The target is a DUF1311 domain-containing protein from Pontixanthobacter luteolus. Its site is a helical surface where hydrophobic patches lie among charged side chains, and the design set against it is a 66-residue minibinder. All structures and binding outcomes here are computed, not measured.

Target sequence: MLISSILLSLSTPEHPDTLNCAEIVDDDLATMCARDRLTESSAALKSEYVKMLELMNRIDEDGQPVGFVSDITATEEFGRAHGNWLNYRDFHCYFEGRLSKGALRIPSTILLCRARMNWEKTDQFRDYQIMARDHK

Starting binder: NLVQDIIEQALAENAGESLEYIESKALEKLKATAKEEGLSQEEYDEAKVGIQEIMIPLIDKEFWNN

In silico complex, binder last:
Amino acid sequence: MLISSILLSLSTPEHPDTLNCAEIVDDDLATMCARDRLTESSAALKSEYVKMLELMNRIDEDGQPVGFVSDITATEEFGRAHGNWLNYRDFHCYFEGRLSKGALRIPSTILLCRARMNWEKTDQFRDYQIMARDHK
Amino acid sequence: NLVQDIIEQALAENAGESLEYIESKALEKLKATAKEEGLSQEEYDEAKVGIQEIMIPLIDKEFWNN
């Protein structure tokens, strides 16, 4: 009984398996599958982004540490960083799509790339929120 | 260019609809145009991918703005 629990914790997929869409032979079905993965990941990312904004607002309400010289709030800094990251993701996934095995595979490759990057950023936001709770 | 013209027509004809719906209408227009103008399978496939590639970031921008 405990052996099964240990094996499951060593294998911890945190997000929907996007590899499944990549294995679909029919290009249109692969694209539809990839759109669903993107929708799921985008919703998760937007939810954590809102929590990050709330965290940044609380930091702004507490005031800046002594010696901090930024002219803009933490909320504004975070918003600008996220906007720049969204642009980076867009160009990166467009580029990655060009590595597809054929033209009809390009849309699903782009969509899955965006979904993967959304999940990675979602995890990063969750880690920051854990870090903030543990801040000493 | 054919892809741009089709997308612009779909946008104009479907003002107020979601961009995902507009993409579906653009793809319908492409299918009709392909039949009418005798596009090869390769020409049709390239235009279809072109529409999808253009619409992906636009649909995403709509999501983030709503």
């Amino acid at each position: 009984m405990l052996i099964s629990s240990i094996l499951l914790s060593l294998s911890t997929p945190e997000h929907p398996d996007t590899l499944n869409c990549a294995e679909i032979v029919d290009d249109d079905l692969a694209t539809m599958c990839a759109r669903d993965r993107l929708t799921e990941s985008s919703a998760a990312l937007k939810s954590e982004y809102v929590k990050m904004l709330e965290l940044m607002n609380r930091i702004d309400e507490d005031g800046q540490p002594v010696g901090f010289v930024s002219d803009i709030t933490a909320t504004e800094e975070f918003g600008r960083a996220h906007g720049n990251w969204l642009n980076y993701r867009d160009f990166h996934c467009y580029f990655e799509g060009r590595l597809s095995k054929g033209a009809l595979r390009i849309p699903s490759t782009i969509l899955l790339c965006r979904a993967r990057m959304n999940w990675e950023k979602t995890d990063q936001f969750r880690d920051y929120q854990i870090m903030a709770r543990d801040h000493k | 260019n054919l892809v741009q013209d089709i997308i612009e027509q779909a946008l104009a004809e479907n003002a107020g609809e979601s961009l995902e719906y507009i993409e579906s209408k653009a793809l319908e227009k492409l299918k009709a145009t392909a039949k009418e103008e005798g596009l090869s399978q390769e020409e049709y496939d390239e235009a279809k991918v072109g529409i999808q590639e253009i619409m992906i970031p636009l649909i995403d921008k709509e999501f983030w703005n709503n």

The binder lies across the site mainly by its third helix. That helix starts against target Leu104 and Pro107, passes Tyr94, Arg114 and Arg89, and ends near Leu45 and Lys46. Each mutant is made from the best design so far, the incumbent, and compared with it.

## Glu23→Gly

Against the target, the Glu23→Gly mutant is predicted to perform far worse than the incumbent, here the starting design. Glu23 reaches from the binder's second helix to form a salt bridge with target Arg35, and with glycine there is no reliable placement of the binder. Glycine removes the charge and also tends to loosen helices, so either effect could be responsible.

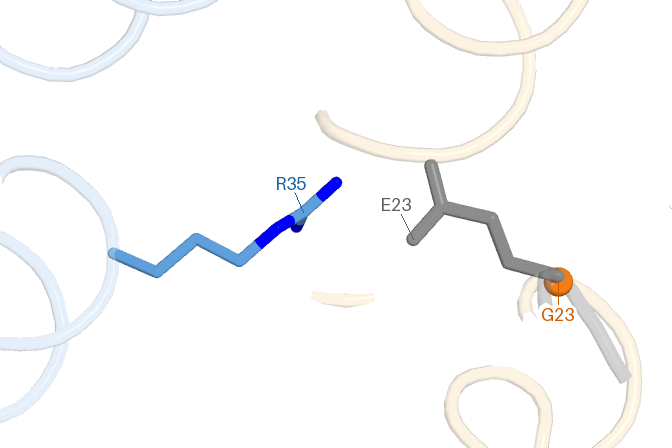
Glu23→Gly laid onto the earlier pose, with the old side chain in gray, the new residue in orange and target Arg35 in blue. Only one of the repeated predictions is pictured each time, with dashes for its possible hydrogen bonds; the text goes by what most predictions agree on, which may be fewer bonds.

## Glu53→Asp

For Glu53→Asp, the prediction is a large loss of binding. Midway along the third helix, the glutamate rests against target Ile106 and has a backbone hydrogen bond with Tyr94. The mutant has no convincing bound arrangement. Aspartate keeps the charge but holds it closer to the helix, perhaps where the target's hydrophobic side chains leave it poorly solvated.

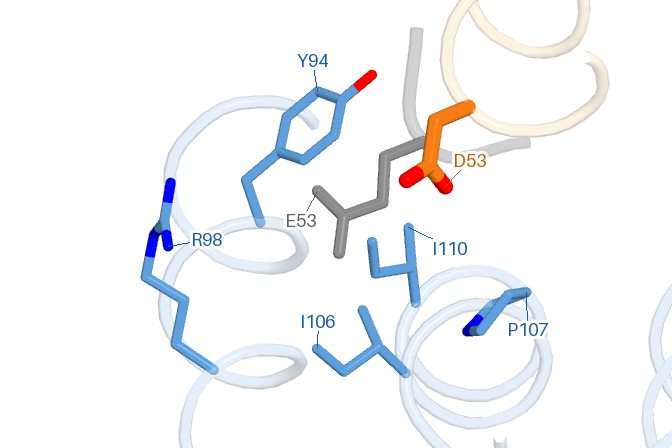
Glu53→Asp with target Tyr94, Arg98, Ile106, Pro107 and Ile110.

## Val49→Trp

The Val49→Trp mutant, set against the incumbent, is a far weaker predicted binder. Valine, early in the third helix, nestles against target Leu104 and Pro107, whereas tryptophan leaves the docking uncertain. Both are hydrophobic, so the likely trouble is fitting an indole into a space that suits valine.

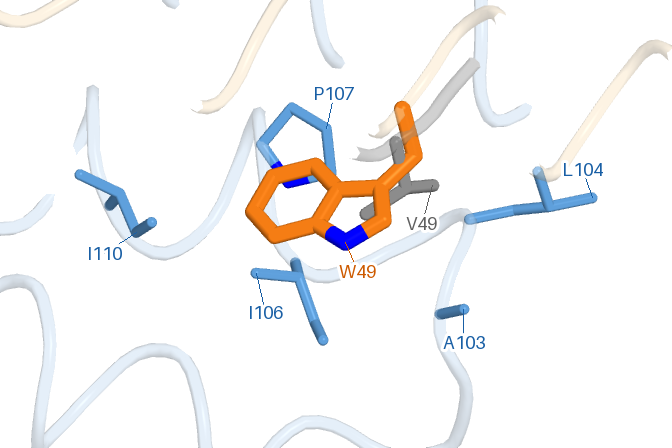
Val49→Trp with target Ala103, Leu104, Ile106, Pro107 and Ile110.

## Glu17→Ala and Asp60→Glu

With Glu17→Ala and Asp60→Glu together, the mutant is modelled to bind more strongly and becomes the incumbent. Binder position 17 is in a loop and has no lasting contact with the target in either form. On the third helix, Asp60 pairs with target Arg89 and Arg114, close to the like charge of Asp90. Glutamate keeps those salt bridges, reaches target Leu38, and hydrogen-bonds to Ser42 and Asn118.

Nearby, binder Phe63 trades target Lys46 for Thr39 and Ala43. The longer reach of glutamate plausibly explains the gain, but neither replacement is tested alone, and both are carried forward.

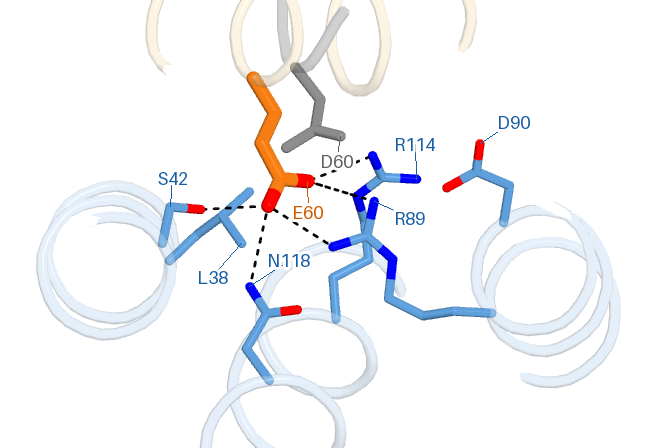
Asp60→Glu with target Leu38, Ser42, Arg89, Asp90, Arg114 and Asn118.

## Trp64→Lys

The Trp64→Lys mutant looks, in the prediction, like a far worse binder than the incumbent. At the end of the third helix, tryptophan lies against target Leu45, Lys46 and Tyr49, and lysine yields no dependable complex. A flexible, charged chain probably cannot cover this patch as a broad ring does, and target Lys46 may repel it.

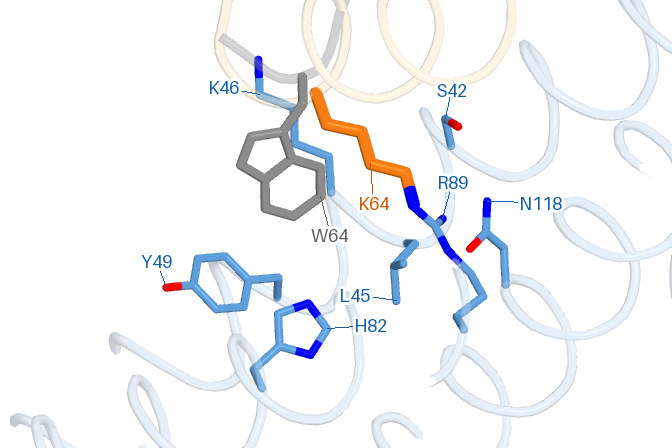
Trp64→Lys laid onto the earlier pose, with target residues including Leu45, Lys46, Tyr49 and His82.

## Lys35→Glu

Lys35→Glu in the binder leaves predicted binding about as it is, and the incumbent stays. Neither side chain makes a persistent contact with the target from this spot on the second helix, which is presumably why even a charge reversal is tolerated.

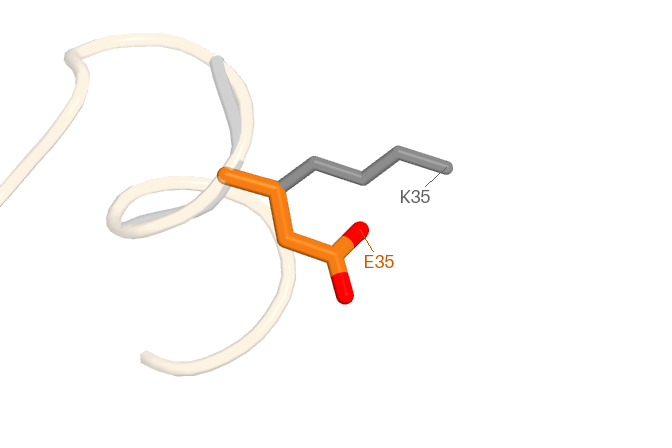
Lys35→Glu, with no target residue near enough to draw.

## Pro57→Asp

The Pro57→Asp mutant is computed to perform far better than the incumbent and takes its place. Proline, within the third helix, simply leans on target Tyr94. Aspartate keeps that contact, hydrogen-bonds to the tyrosine and forms a salt bridge with target Arg114.

These gains apparently outweigh the nearness of target Asp90 and the loss of binder Ile56's contacts with Ile110 and Arg114 on the target. Removing a proline also restores a backbone amide hydrogen, so a steadier helix may contribute.

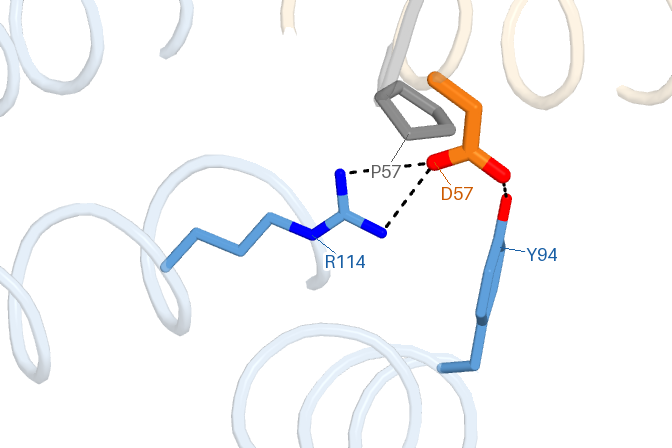
Pro57→Asp with target Tyr94 and Arg114.

## Val49→Met and Ile56→Leu

For Val49→Met with Ile56→Leu, the predicted result is much reduced binding. Valine touches target Ala103, Leu104, Ile106 and Pro107, of which methionine keeps only Ile106. Two turns along, leucine retains target Leu111 but exchanges Pro107 for Arg114, and binder Glu60 loses target Leu38. The thinner packing at position 49 fits a preference for a compact side chain, as tryptophan suggested, though either replacement could be at fault.

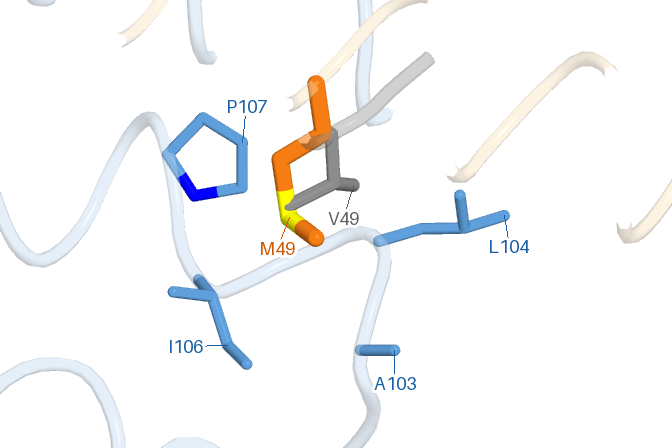
Val49→Met with target Ala103, Leu104, Ile106 and Pro107.

## Ile59→Asn and Glu60→Lys

Set against the incumbent, the mutant carrying Ile59→Asn and Glu60→Lys is expected to be a far weaker binder. In the incumbent, Ile59 only grazes target Arg35, while Glu60 pairs with target Arg89 and Arg114. The mutant cannot be placed with any assurance. A lysine facing those arginines is the obvious suspect, but the asparagine's share cannot be separated.

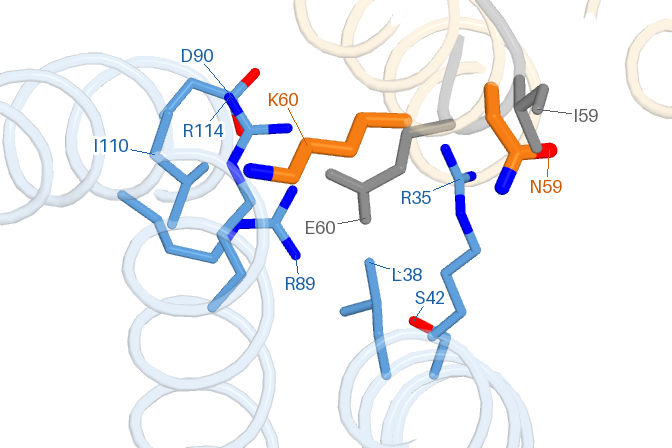
Ile59→Asn and Glu60→Lys laid onto the earlier pose, with target residues including Arg35, Arg89 and Arg114.

## Ile6→Thr

The Ile6→Thr mutant is modelled to bind about as strongly as the incumbent and is not kept. This position is on the binder's first helix, where neither isoleucine nor the more polar threonine steadily engages the target.

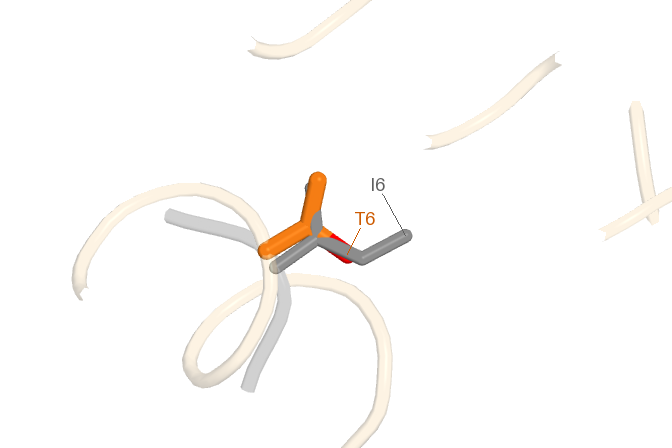
Ile6→Thr, with no target residue within drawing distance.

## Ile59→Val

The Ile59→Val mutant looks neither better nor worse in the prediction, so isoleucine stays. Trimming this third-helix side chain removes a glancing touch on target Arg35, which seems to contribute little.

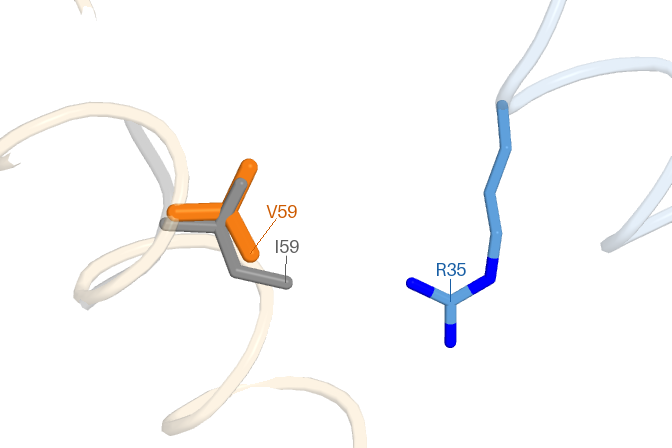
Ile59→Val with target Arg35.

## Phe63→Asn

Phe63→Asn in the binder greatly weakens predicted binding. Near the end of the third helix, phenylalanine lies over target Ser42 and Lys46, with a backbone hydrogen bond to the lysine. Asparagine hardly reaches Lys46. Binder Trp64 picks up a backbone hydrogen bond to that lysine but loses target Leu45, so the ring may both cover the surface and help seat its neighbour.

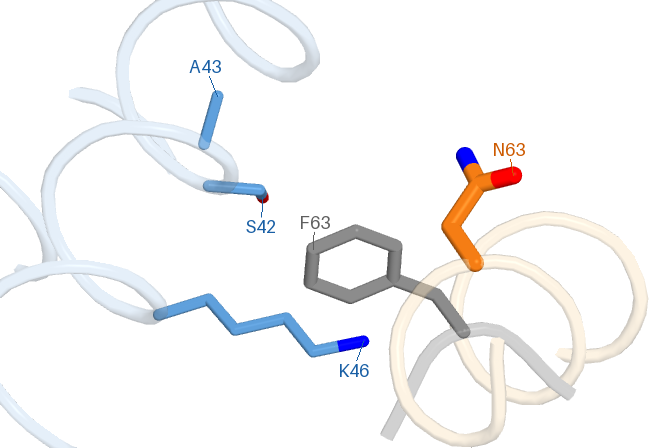
Phe63→Asn with target Ser42, Ala43 and Lys46.

## Glu60→Leu

Against the target, the Glu60→Leu mutant is predicted to fare far worse than the incumbent. Glutamate touches target Leu38 and pairs with Arg89 and Arg114, while leucine gives no trustworthy binding mode. Leucine can offer packing but no salt bridge, which points to negative charge as the requirement and agrees with the earlier lysine mutant.

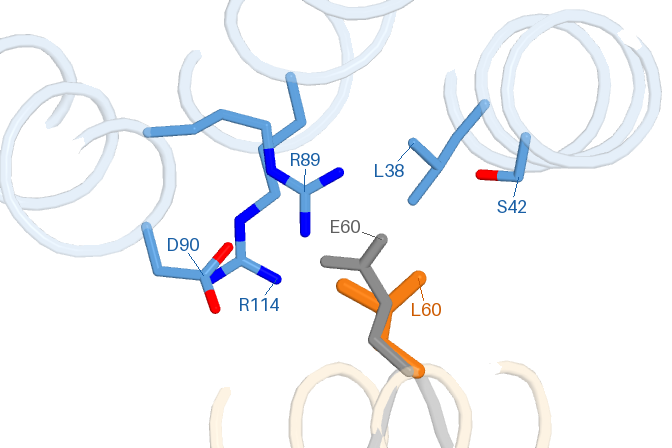
Glu60→Leu with target Leu38, Ser42, Arg89, Asp90 and Arg114.

## Glu53→Val

For Glu53→Val, the prediction is enhanced binding, and this mutant becomes the incumbent. By this stage the glutamate lies against target Tyr94 and Ile110 and forms a salt bridge with Arg98. Valine keeps only Ile110, and binder Asp57 is no longer close to the like charge of target Asp90.

The contacts alone do not readily explain a gain. Eased repulsion may help, and a short nonpolar side chain may sit more comfortably by the target's isoleucines than a carboxylate, which would also fit aspartate's poor showing here.

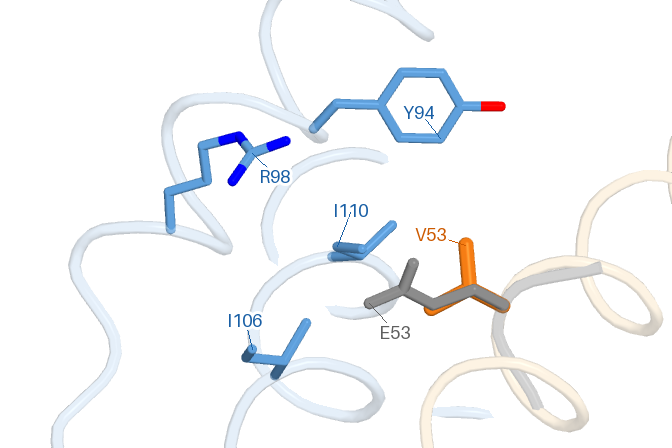
Glu53→Val with target Tyr94, Arg98, Ile106 and Ile110.

## Glu20→Ser

The Glu20→Ser mutant is a roughly equivalent predicted binder, and the incumbent stands. Neither residue holds a contact with the target from this second-helix position, so the charge appears dispensable.

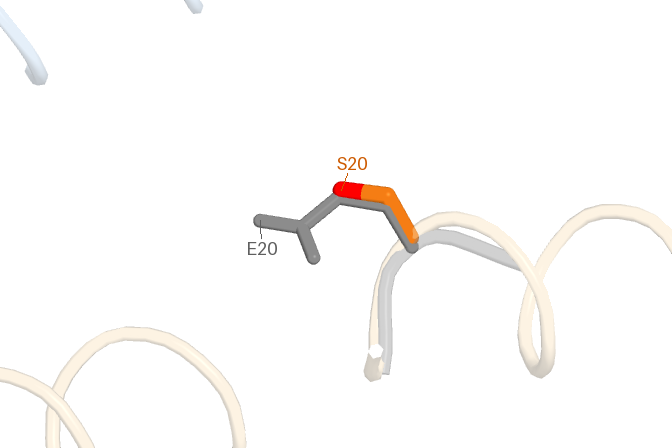
Glu20→Ser, with no target residue close enough to show.

## Lys48→Tyr and Phe63→Lys

With Lys48→Tyr and Phe63→Lys, the mutant is computed to bind far less strongly than the incumbent. Early in the third helix, tyrosine turns a salt bridge with target Asp28 into a hydrogen bond. At the other end, lysine gives up the ring's packing and merely brushes target Thr39 and Lys46, while binder Trp64 again loses target Leu45. This resembles Phe63→Asn, but both replacements may carry a cost.

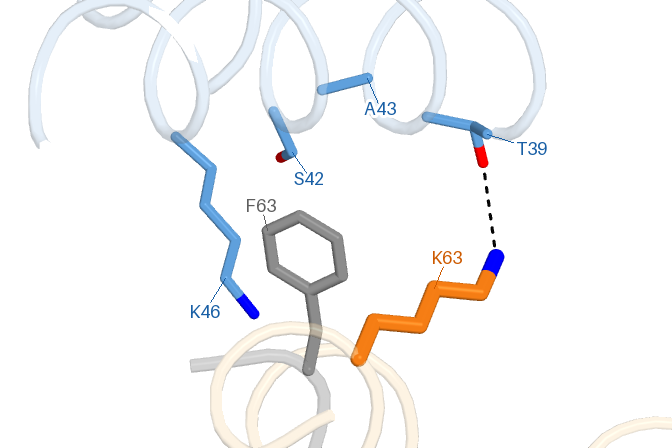
Phe63→Lys with target Thr39, Ser42, Ala43 and Lys46.

## Phe63→Asp

The Phe63→Asp mutant looks like a far worse binder in the model. An acid might seem a natural partner for target Lys46, yet aspartate scarcely meets it and forms no salt bridge. The ring's contact with target Ser42 goes, and binder Trp64 comes away from target Leu45. Here the lysine seems to serve mainly as a packing surface.

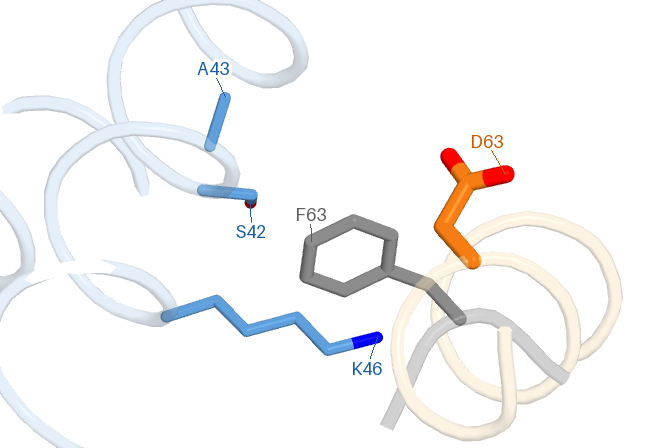
Phe63→Asp with target Ser42, Ala43 and Lys46.

## Phe63→Leu

Phe63→Leu in the binder sharply weakens predicted binding, so phenylalanine stays. Where the ring rests on target Ser42 and Lys46, leucine only skims them and Thr39, and binder Trp64 loses target Leu86. Hydrophobicity alone appears insufficient. Taken with the other replacements here, this suggests that the ring's size and flat face matter.

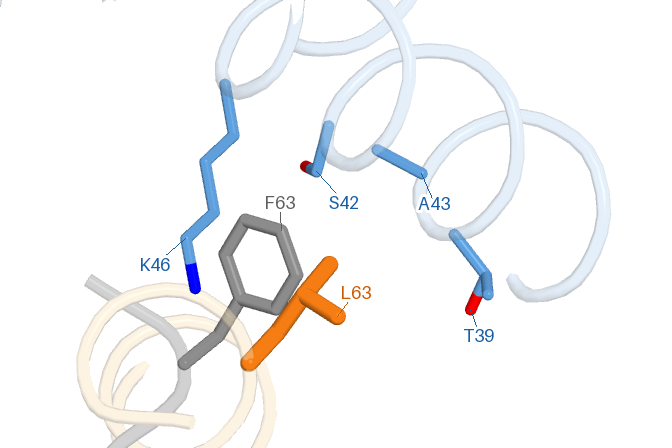
Phe63→Leu with target Thr39, Ser42, Ala43 and Lys46.

## The final design

The best design carries Glu17→Ala, Glu53→Val, Pro57→Asp and Asp60→Glu. It is predicted to bind far better than the start, and its interface is modelled with confidence.

Final binder: NLVQDIIEQALAENAGASLEYIESKALEKLKATAKEEGLSQEEYDEAKVGIQVIMIDLIEKEFWNN

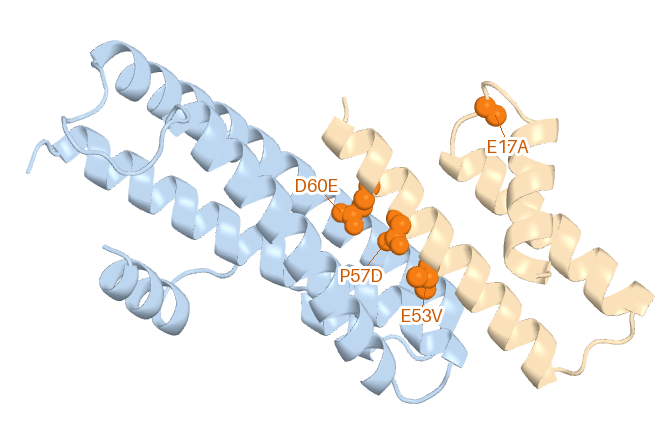
The whole final complex, with the target in pale blue, the binder in pale orange and the side chains that differ from the start as orange spheres.

## What this target wants

The predictions favor a helix with an acidic centre between hydrophobic patches. In the centre, binder Asp57 engages target Tyr94 and Arg114, and binder Glu60 pairs with target Arg89 and Arg114. On one side, compact valines at binder positions 49 and 53, together with Ile56, fit the target's nonpolar stretch from Ala103 to Leu111. On the other, the aromatic rings of binder Phe63 and Trp64 cover the surface around target Ser42, Leu45 and Lys46.

At the edge, the predictions favor keeping binder Glu23 opposite target Arg35, and possibly Lys48 opposite target Asp28, though that position is never changed alone. Binder positions 6, 20, 35 and 59 tolerate the single replacements tried. The models argue against bulk at 49, aspartate at 53, proline at 57, loss of the acid at 60, and giving up the ring at 63 or 64.